# Editing an antibody Fv against bacteriophage lambda head decoration protein D

The target was bacteriophage lambda head decoration protein D from Cetobacterium, possibly a single domain of it: MDKTLKTDNLFNGYIAPRVVKGVEVEAGTYLRGTAIGEVAGTFKQIGESTYEATTLYGIVANDVTLASKGKVEVYLSGEFNKEALNVKSGANVNDLVIPGRKIGIFIS

The starting binder was an antibody Fv: VH: QVQLVQSGAEVKKPGSSVKVSCKASGGSLSDYAVSWVRQAPGQGLEWMGGINRKHGMLNYAQKFQGRVTITADESTSTAYMELSSLRSEDTAVYYCARSPREIPLQELPYWGRGTLVTVSS VL: DIQMTQSPSTLSASVGDRVTITCRASEGIPYQLAWYQQKPGKAPKLLIYKVDFLQSGVPSRFSGSRSGTEFTLTISSLQPDDFATYYCQQFYGFLYTFGGGTKVEIK

Structure prediction before any mutation:
Amino acid sequence: MDKTLKTDNLFNGYIAPRVVKGVEVEAGTYLRGTAIGEVAGTFKQIGESTYEATTLYGIVANDVTLASKGKVEVYLSGEFNKEALNVKSGANVNDLVIPGRKIGIFIS
Amino acid sequence: QVQLVQSGAEVKKPGSSVKVSCKASGGSLSDYAVSWVRQAPGQGLEWMGGINRKHGMLNYAQKFQGRVTITADESTSTAYMELSSLRSEDTAVYYCARSPREIPLQELPYWGRGTLVTVSS
Amino acid sequence: DIQMTQSPSTLSASVGDRVTITCRASEGIPYQLAWYQQKPGKAPKLLIYKVDFLQSGVPSRFSGSRSGTEFTLTISSLQPDDFATYYCQQFYGFLYTFGGGTKVEIK
Repeated sequence: MDKTLKTDNLFNGYIAPRVVKGVEVEAGTYLRGTAIGEVAGTFKQIGESTYEATTLYGIVANDVTLASKGKVEVYLSGEFNKEALNVKSGANVNDLVIPGRKIGIFIS
Repeated sequence: QVQLVQSGAEVKKPGSSVKVSCKASGGSLSDYAVSWVRQAPGQGLEWMGGINRKHGMLNYAQKFQGRVTITADESTSTAYMELSSLRSEDTAVYYCARSPREIPLQELPYWGRGTLVTVSS
Repeated sequence: DIQMTQSPSTLSASVGDRVTITCRASEGIPYQLAWYQQKPGKAPKLLIYKVDFLQSGVPSRFSGSRSGTEFTLTISSLQPDDFATYYCQQFYGFLYTFGGGTKVEIK
């Protein structure tokens, strides 16, 4: 078993994004680097039904586990390491690249 | 805070060209985007175009396509805007503005003081 | 290019009034919208970005909101320092567009 703590590698730059927003999401576990989409004011992980990469809104800032509907903080812009991003099983992080660039979320 | 220092006012004849410089302090040009925005006397703001080398951005507003050239010199941290085939309606204050540090293609928190270009016969 | 239709073009108000200024985008721009203040002879000053985030140093009487492609700047209680021209600006994709401006004048 690996006992070494993982190095935080979410960002590709020296300056943390300055734009963070709390959004309401369903119960579940949201890891730092999880991609969140927005459809008609409702927020869910990219890869949920109808939450395709083109709905990208932000990137979860901190790990949180929610027993019921609650808030998660997301970065709305920044430069992110592709390997540190998470989408729901069946979706592909690579599909976030073009939609992300349009809203200031740069993935590489 | 960030300083954007622009070249001085210019008086130009119709048909000529003008090249305005914008020197950024406190970092490399690749860390952010530089936009060029003009304002004719008594008029609103018009975005002309912008450049960011890190993200491969060089874009012009349709109105200025073909007459405007935007470049950057990384070694001097200076962006340039050149407008050709000048007309009297190009008389305006020309601003450079830049995106937030490390997050280009966003809002414009930093502005130069503007460069007045007067086009008269 | 995405068009930004700003209204009204001129607005007369008194100190203490609630002021609202509207911009409508010609197509979707999600939350990529900023508001600027400009005083005569000065460069524009960023007030609000991403619809409702206040730039550092901007008083809390300024706020922004979005409904679909319609965006609103609100000044809850107009102060003497707020008599200026206001511009919205979209920054979705790689082309920026400003609204036509709203001059807020003393009544």

The site combined target loops around Ile15–Val20 and Leu76–Ser77, strand residues including Lys21, Glu38, Tyr57, Glu79 and Phe106, and a helical stretch at Arg101–Ile103. Numbering is sequential along each chain; binder residues are marked heavy or light, and unmarked residues are the target's.

All structures and binding outcomes were computed, not measured. Each candidate was built on and compared with the parent, the best design up to that point.

## CDR-H2 and the light-chain loops

The first candidate combined heavy H55P and light Y31G. Heavy His55 had hydrogen-bonded to Glu79 and the Arg101 backbone and lain against Phe106, while light Tyr31 had rested on Glu38 and Tyr57. The pair was predicted to be severely detrimental. No reliable pose emerged, perhaps because both rings were lost, although their effects could not be separated.

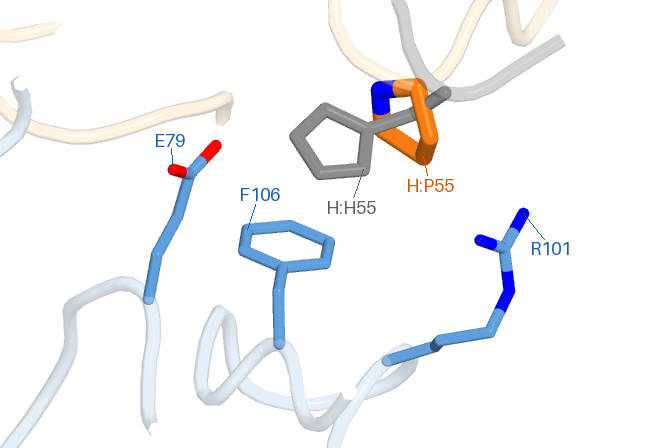
Heavy H55P with Glu79, Arg101 and Phe106, showing the old side chain in gray, the new in orange and target residues in blue. Dashes in these pictures mark polar contacts in a single prediction; the text goes by what most predictions agree on, which may be fewer bonds.

Light K50W replaced a lysine that touched Leu76 and hydrogen-bonded to the Ile103 backbone. In the modelling, it appeared to compromise binding badly. The Fv docked differently, with the tryptophan contacting Gly104, Phe106 and the Arg101 backbone, suggesting that its bulk did not fit the original arrangement.

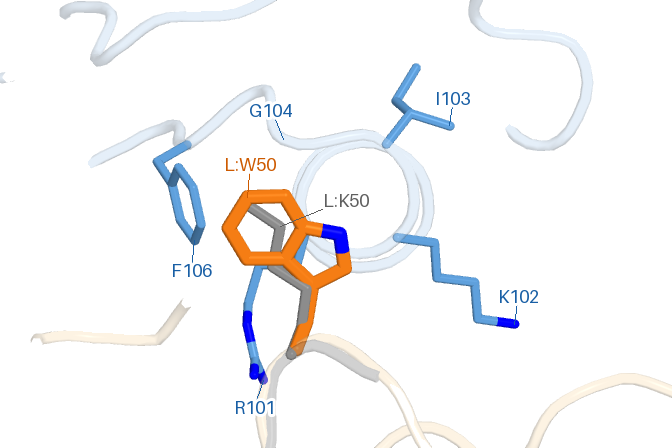
Light K50W with Arg101–Gly104 and Phe106, the old binder overlaid on the new pose.

Light Y31F removed the hydroxyl from the tyrosine beside Glu38 and Tyr57. The binder was predicted to hold the target more loosely than the parent. The pose changed, taking the ring to Arg101 and Phe106, so the hydroxyl may have helped position this particular parent.

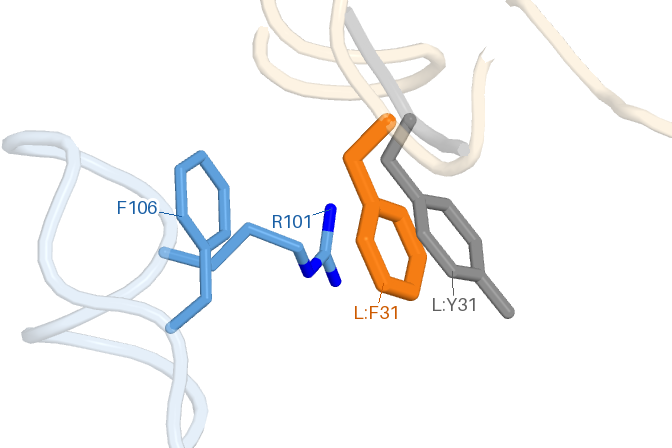
Light Y31F with Arg101 and Phe106, the old binder overlaid on the new pose.

Light G93L added a side chain where glycine made a main-chain hydrogen bond with Lys102. It was highly detrimental to computed binding. The complex had no dependable pose, possibly because leucine crowded this close backbone approach.

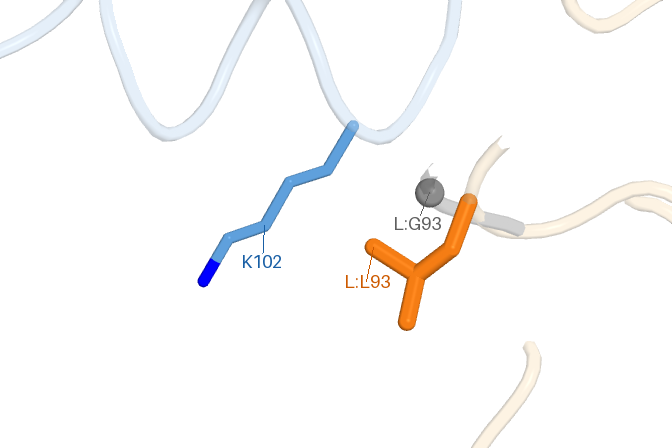
Light G93L with Lys102.

Light Y31K exchanged the ring on Glu38 and Tyr57 for a flexible, positive side chain. Modelled binding appeared to suffer greatly. No pose was convincing, suggesting that a charge complementary to Glu38 could not replace aromatic packing.

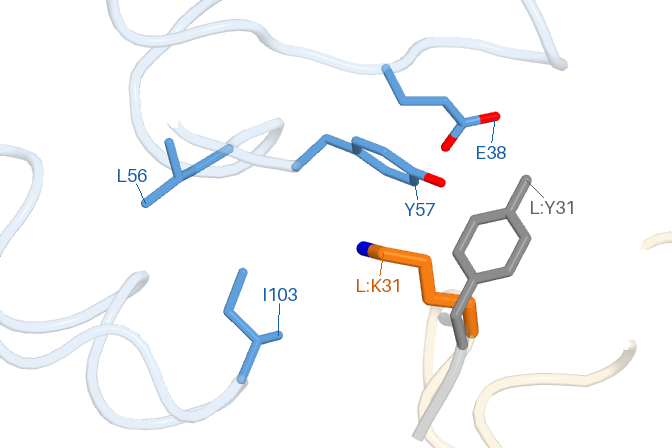
Light Y31K with Glu38, Leu56, Tyr57 and Ile103.

## The margins of the site

Heavy P100L altered a CDR-H3 proline that only grazed Arg18. The predicted hold was looser than the parent's. Leucine did settle against Arg18, but losing proline's constraint on the loop may have cost more.

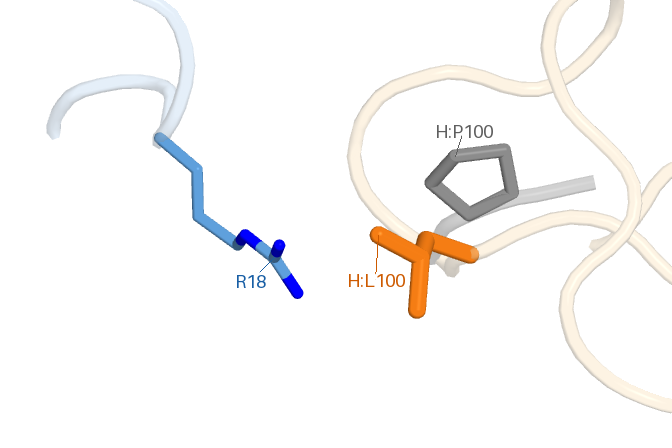
Heavy P100L with Arg18.

Light P30K changed a CDR-L1 residue with no lasting target contact. It was predicted to be strongly beneficial, and this candidate became the parent. The lysine hydrogen-bonded to the Thr54 backbone and lay against Ile103, probably because its long hydrocarbon stem and amine tip suited both partners.

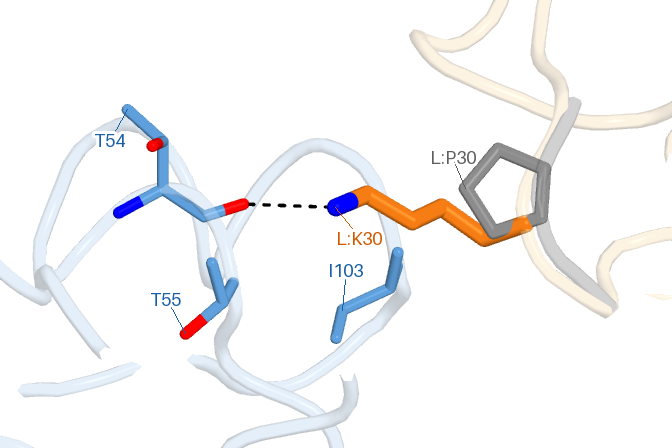
Light P30K with Thr54, Thr55 and Ile103.

Heavy D31L replaced a CDR-H1 aspartate that brushed Tyr14. It appeared to weaken computed binding drastically. The pose shifted and leucine found no stable partner; the contacts did not explain so large a loss.

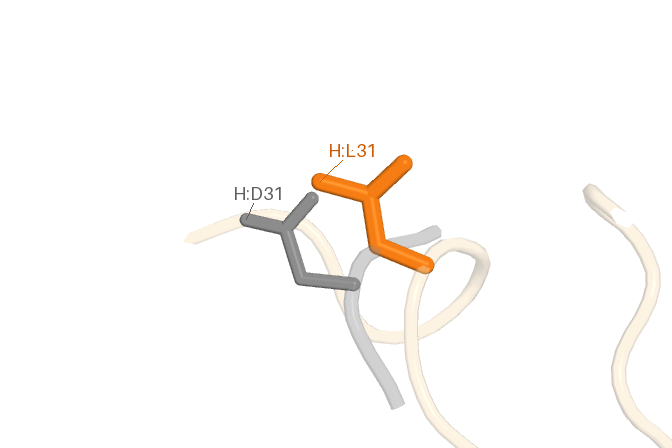
Heavy D31L, with the old binder overlaid on the new pose and no target residue near enough to draw.

Heavy N52F came with light F91Q. Heavy Asn52 had no consistent contact, and light Phe91 only skimmed Lys102. The binder was predicted to grip more tightly than the parent, and both edits were carried forward.

Heavy Phe52 met Phe106, while light Gln91 remained marginal. Heavy Met57 gained contact with Arg101, and heavy Ile103 with Pro17 and Val19. Polar links were lost from heavy Glu107 and light Tyr49 to Arg18, and from light Lys50 to the Leu76 backbone. Aromatic packing was a plausible benefit, but neither edit was tested alone.

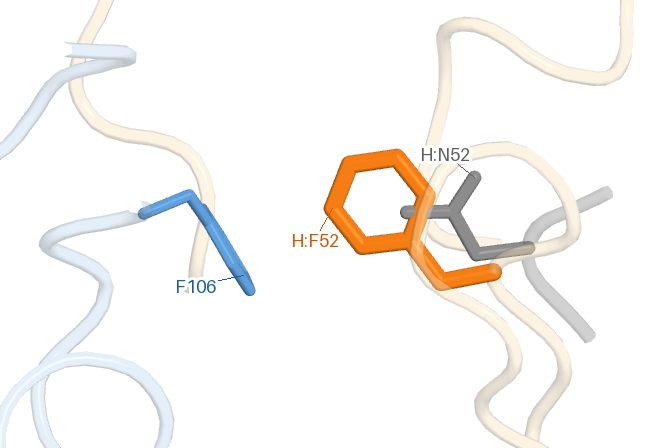
Heavy N52F with Phe106.

## CDR-H3 and the neighbouring light chain

Heavy L105M was paired with light Y49R. The leucine had contacted Gly78, Glu79 and Phe106 while its backbone hydrogen-bonded to Ser77; the framework tyrosine had leaned on Val19. Together the edits were detrimental to predicted binding. Methionine kept no steady contact, arginine scarcely reached Val19, and heavy Ile103 and Pro104 lost contacts, although light Lys50 gained one with Leu76. Either edit could have loosened the packing.

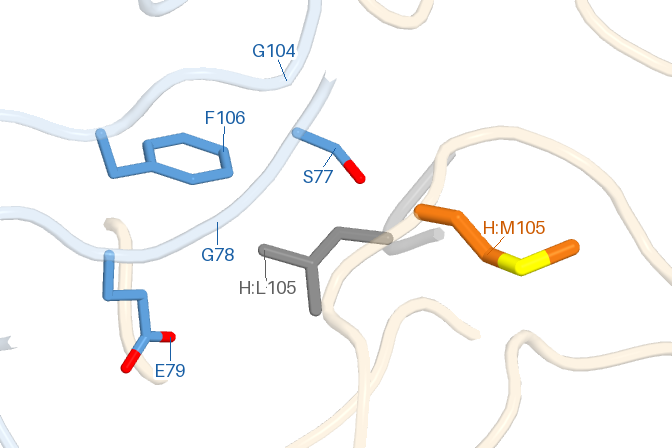
Heavy L105M with Ser77–Glu79, Gly104 and Phe106.

Light G93I placed a branched side chain at the backbone link to Lys102. It appeared to impair modelled binding. The link survived and isoleucine touched Lys102, but heavy Ile103 left Pro17 and Ser77, and heavy Leu105 lost its hydrogen bond to Ser77. Bulk here may have displaced CDR-H3.

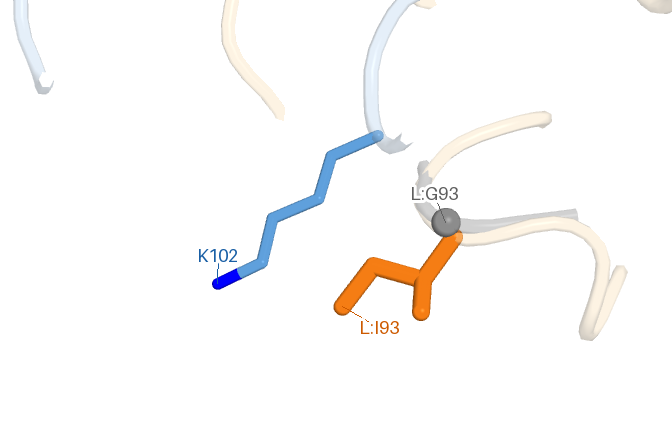
Light G93I with Lys102.

Light F53M replaced a CDR-L2 ring spanning Val19, Val20, Lys21 and Leu76. The predicted hold was tighter than the parent's, and this candidate became the new parent. Methionine touched only Lys21. Heavy Pro104 gained contact with Ser77 and light Lys50 with Leu76, while heavy Glu102 and Ile103 lost packing. The contacts offered no clear explanation, though a flexible side chain may have let neighbouring loops settle.

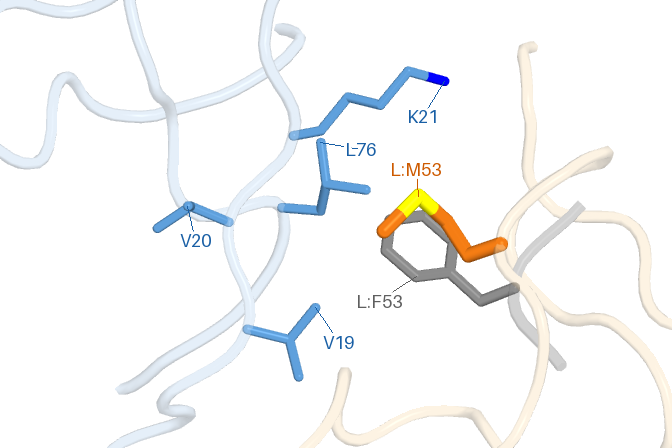
Light F53M with Val19–Lys21 and Leu76.

Light G93S put a small polar side chain on the glycine bonded to Lys102. For computed binding it was neutral, and the parent was retained. Serine preserved the backbone bond and touched Lys102, consistent with room for a small residue but not for leucine or isoleucine.

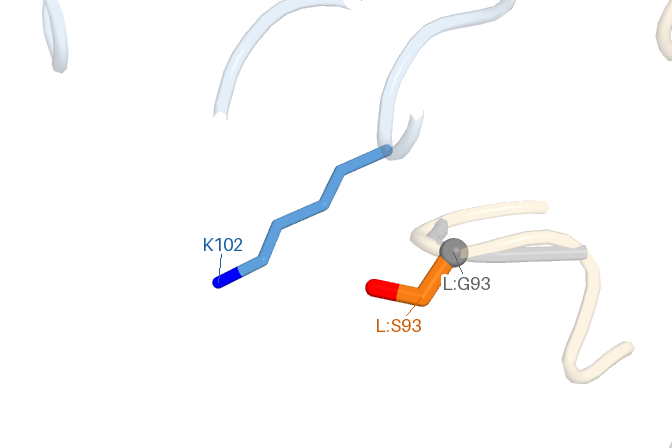
Light G93S with Lys102.

Heavy L105R introduced a charge where leucine packed against Gly78 and Phe106 and its backbone bonded to Ser77. It appeared to reduce predicted binding. Arginine made only glancing contact with Val19 and Ser77, heavy Pro104 moved from Ser77 onto Gly78, Glu79 and Phe106, and heavy Gln106 left Gly104. Since methionine had also disengaged, leucine's shape probably mattered as well as its hydrophobicity.

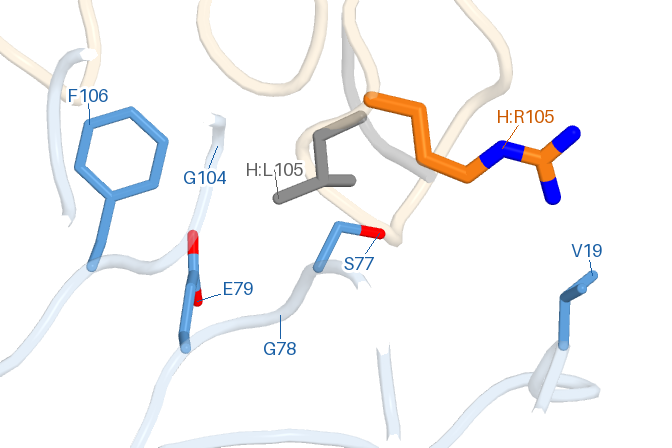
Heavy L105R with Val19, Ser77–Glu79, Gly104 and Phe106.

## Around Ile15, Glu38 and Glu79

Heavy Y32R was combined with light Y31F. Heavy Tyr32 had lightly touched Ile15, and light Tyr31 had packed against Glu38 and Tyr57 while hydrogen-bonding to Glu38. The binder was expected to hold about as tightly as the parent, and neither edit was kept.

Arginine found no regular partner. Phenylalanine retained the packing without the hydrogen bond, and light Arg66 lost its salt bridge to Glu38. The intervening edits may have made the hydroxyl less important, although compensation by heavy Y32R could not be excluded.

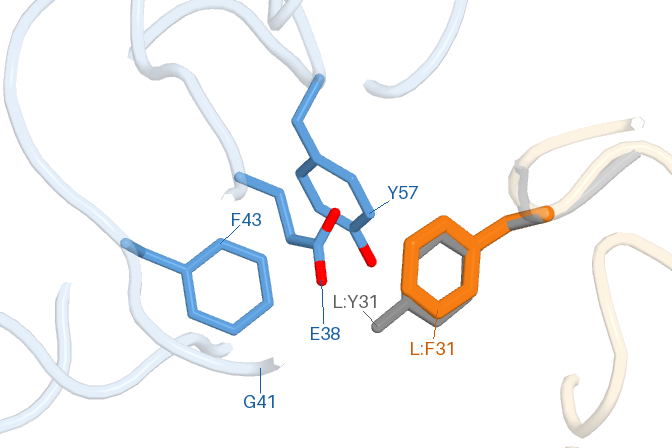
Light Y31F with Glu38, Gly41, Phe43 and Tyr57.

Heavy R101P replaced an arginine resting on Ile15. It was predicted to be neutral and was not adopted. Proline merely brushed Ile15, Ala16 and Pro17, suggesting that the original contact contributed little.

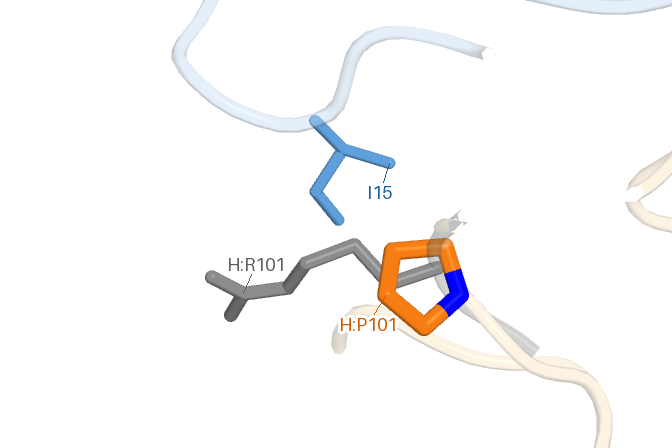
Heavy R101P with Ile15.

Heavy K54R exchanged a lysine that packed against Glu79 and formed a salt bridge with it. Modelled binding appeared essentially unchanged, so the parent stood. Arginine kept both interactions, and heavy Glu102 gained a salt bridge with Arg18. Either positive side chain apparently satisfied Glu79.

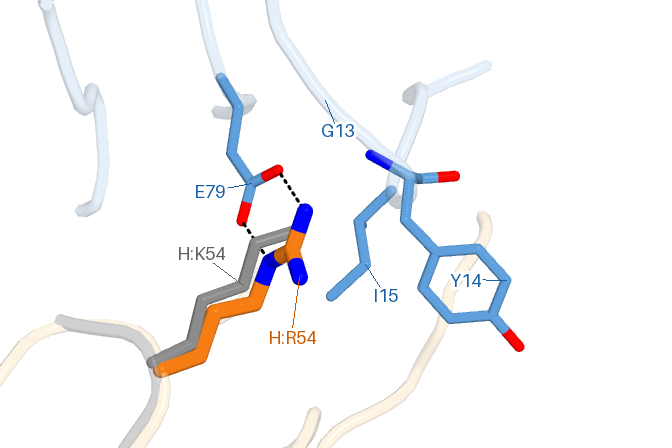
Heavy K54R with Gly13–Ile15 and Glu79.

## The resulting design

The best design carried heavy N52F and light P30K, F53M and F91Q. It was predicted to bind far better than the start, with a confidently modelled interface.

Its sequence was: VH: QVQLVQSGAEVKKPGSSVKVSCKASGGSLSDYAVSWVRQAPGQGLEWMGGIFRKHGMLNYAQKFQGRVTITADESTSTAYMELSSLRSEDTAVYYCARSPREIPLQELPYWGRGTLVTVSS VL: DIQMTQSPSTLSASVGDRVTITCRASEGIKYQLAWYQQKPGKAPKLLIYKVDMLQSGVPSRFSGSRSGTEFTLTISSLQPDDFATYYCQQQYGFLYTFGGGTKVEIK

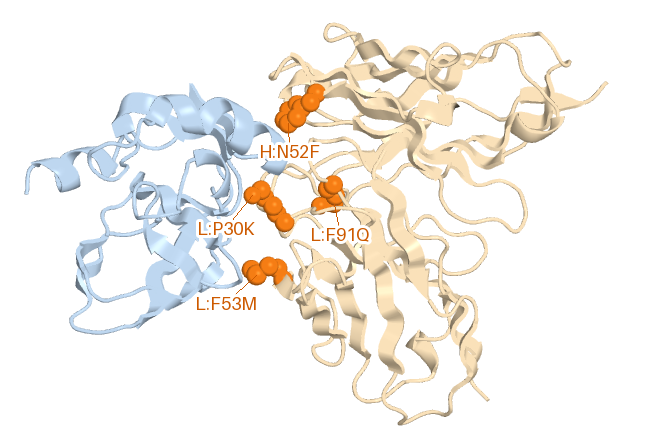
The final complex, with the target in pale blue, the binder in pale orange and side chains differing from the start as orange spheres.

## What the target wants from a binder

The predictions favored nonpolar packing around Phe106, supplied by heavy Phe52, His55, Met57 and Leu105 and light Phe94. Next to it, Glu79 paired with heavy His55 and with either lysine or arginine at heavy 54.

On the light chain, they favored lysine at 30 to reach the Thr54 backbone, and an aromatic ring at 31 against Glu38 and Tyr57, with tyrosine the safer choice. Lys21 was met by an acidic residue at light 52 and by methionine, preferred to phenylalanine, at light 53. The backbone link to Lys102 called for glycine or serine at light 93.

They disfavored bulk at light 50 and 93, lysine at light 31, arginine at heavy 105, and leucine at heavy 31 or 100. Extra local contacts did not ensure better predicted binding, particularly when the pose or CDR-H3 shifted.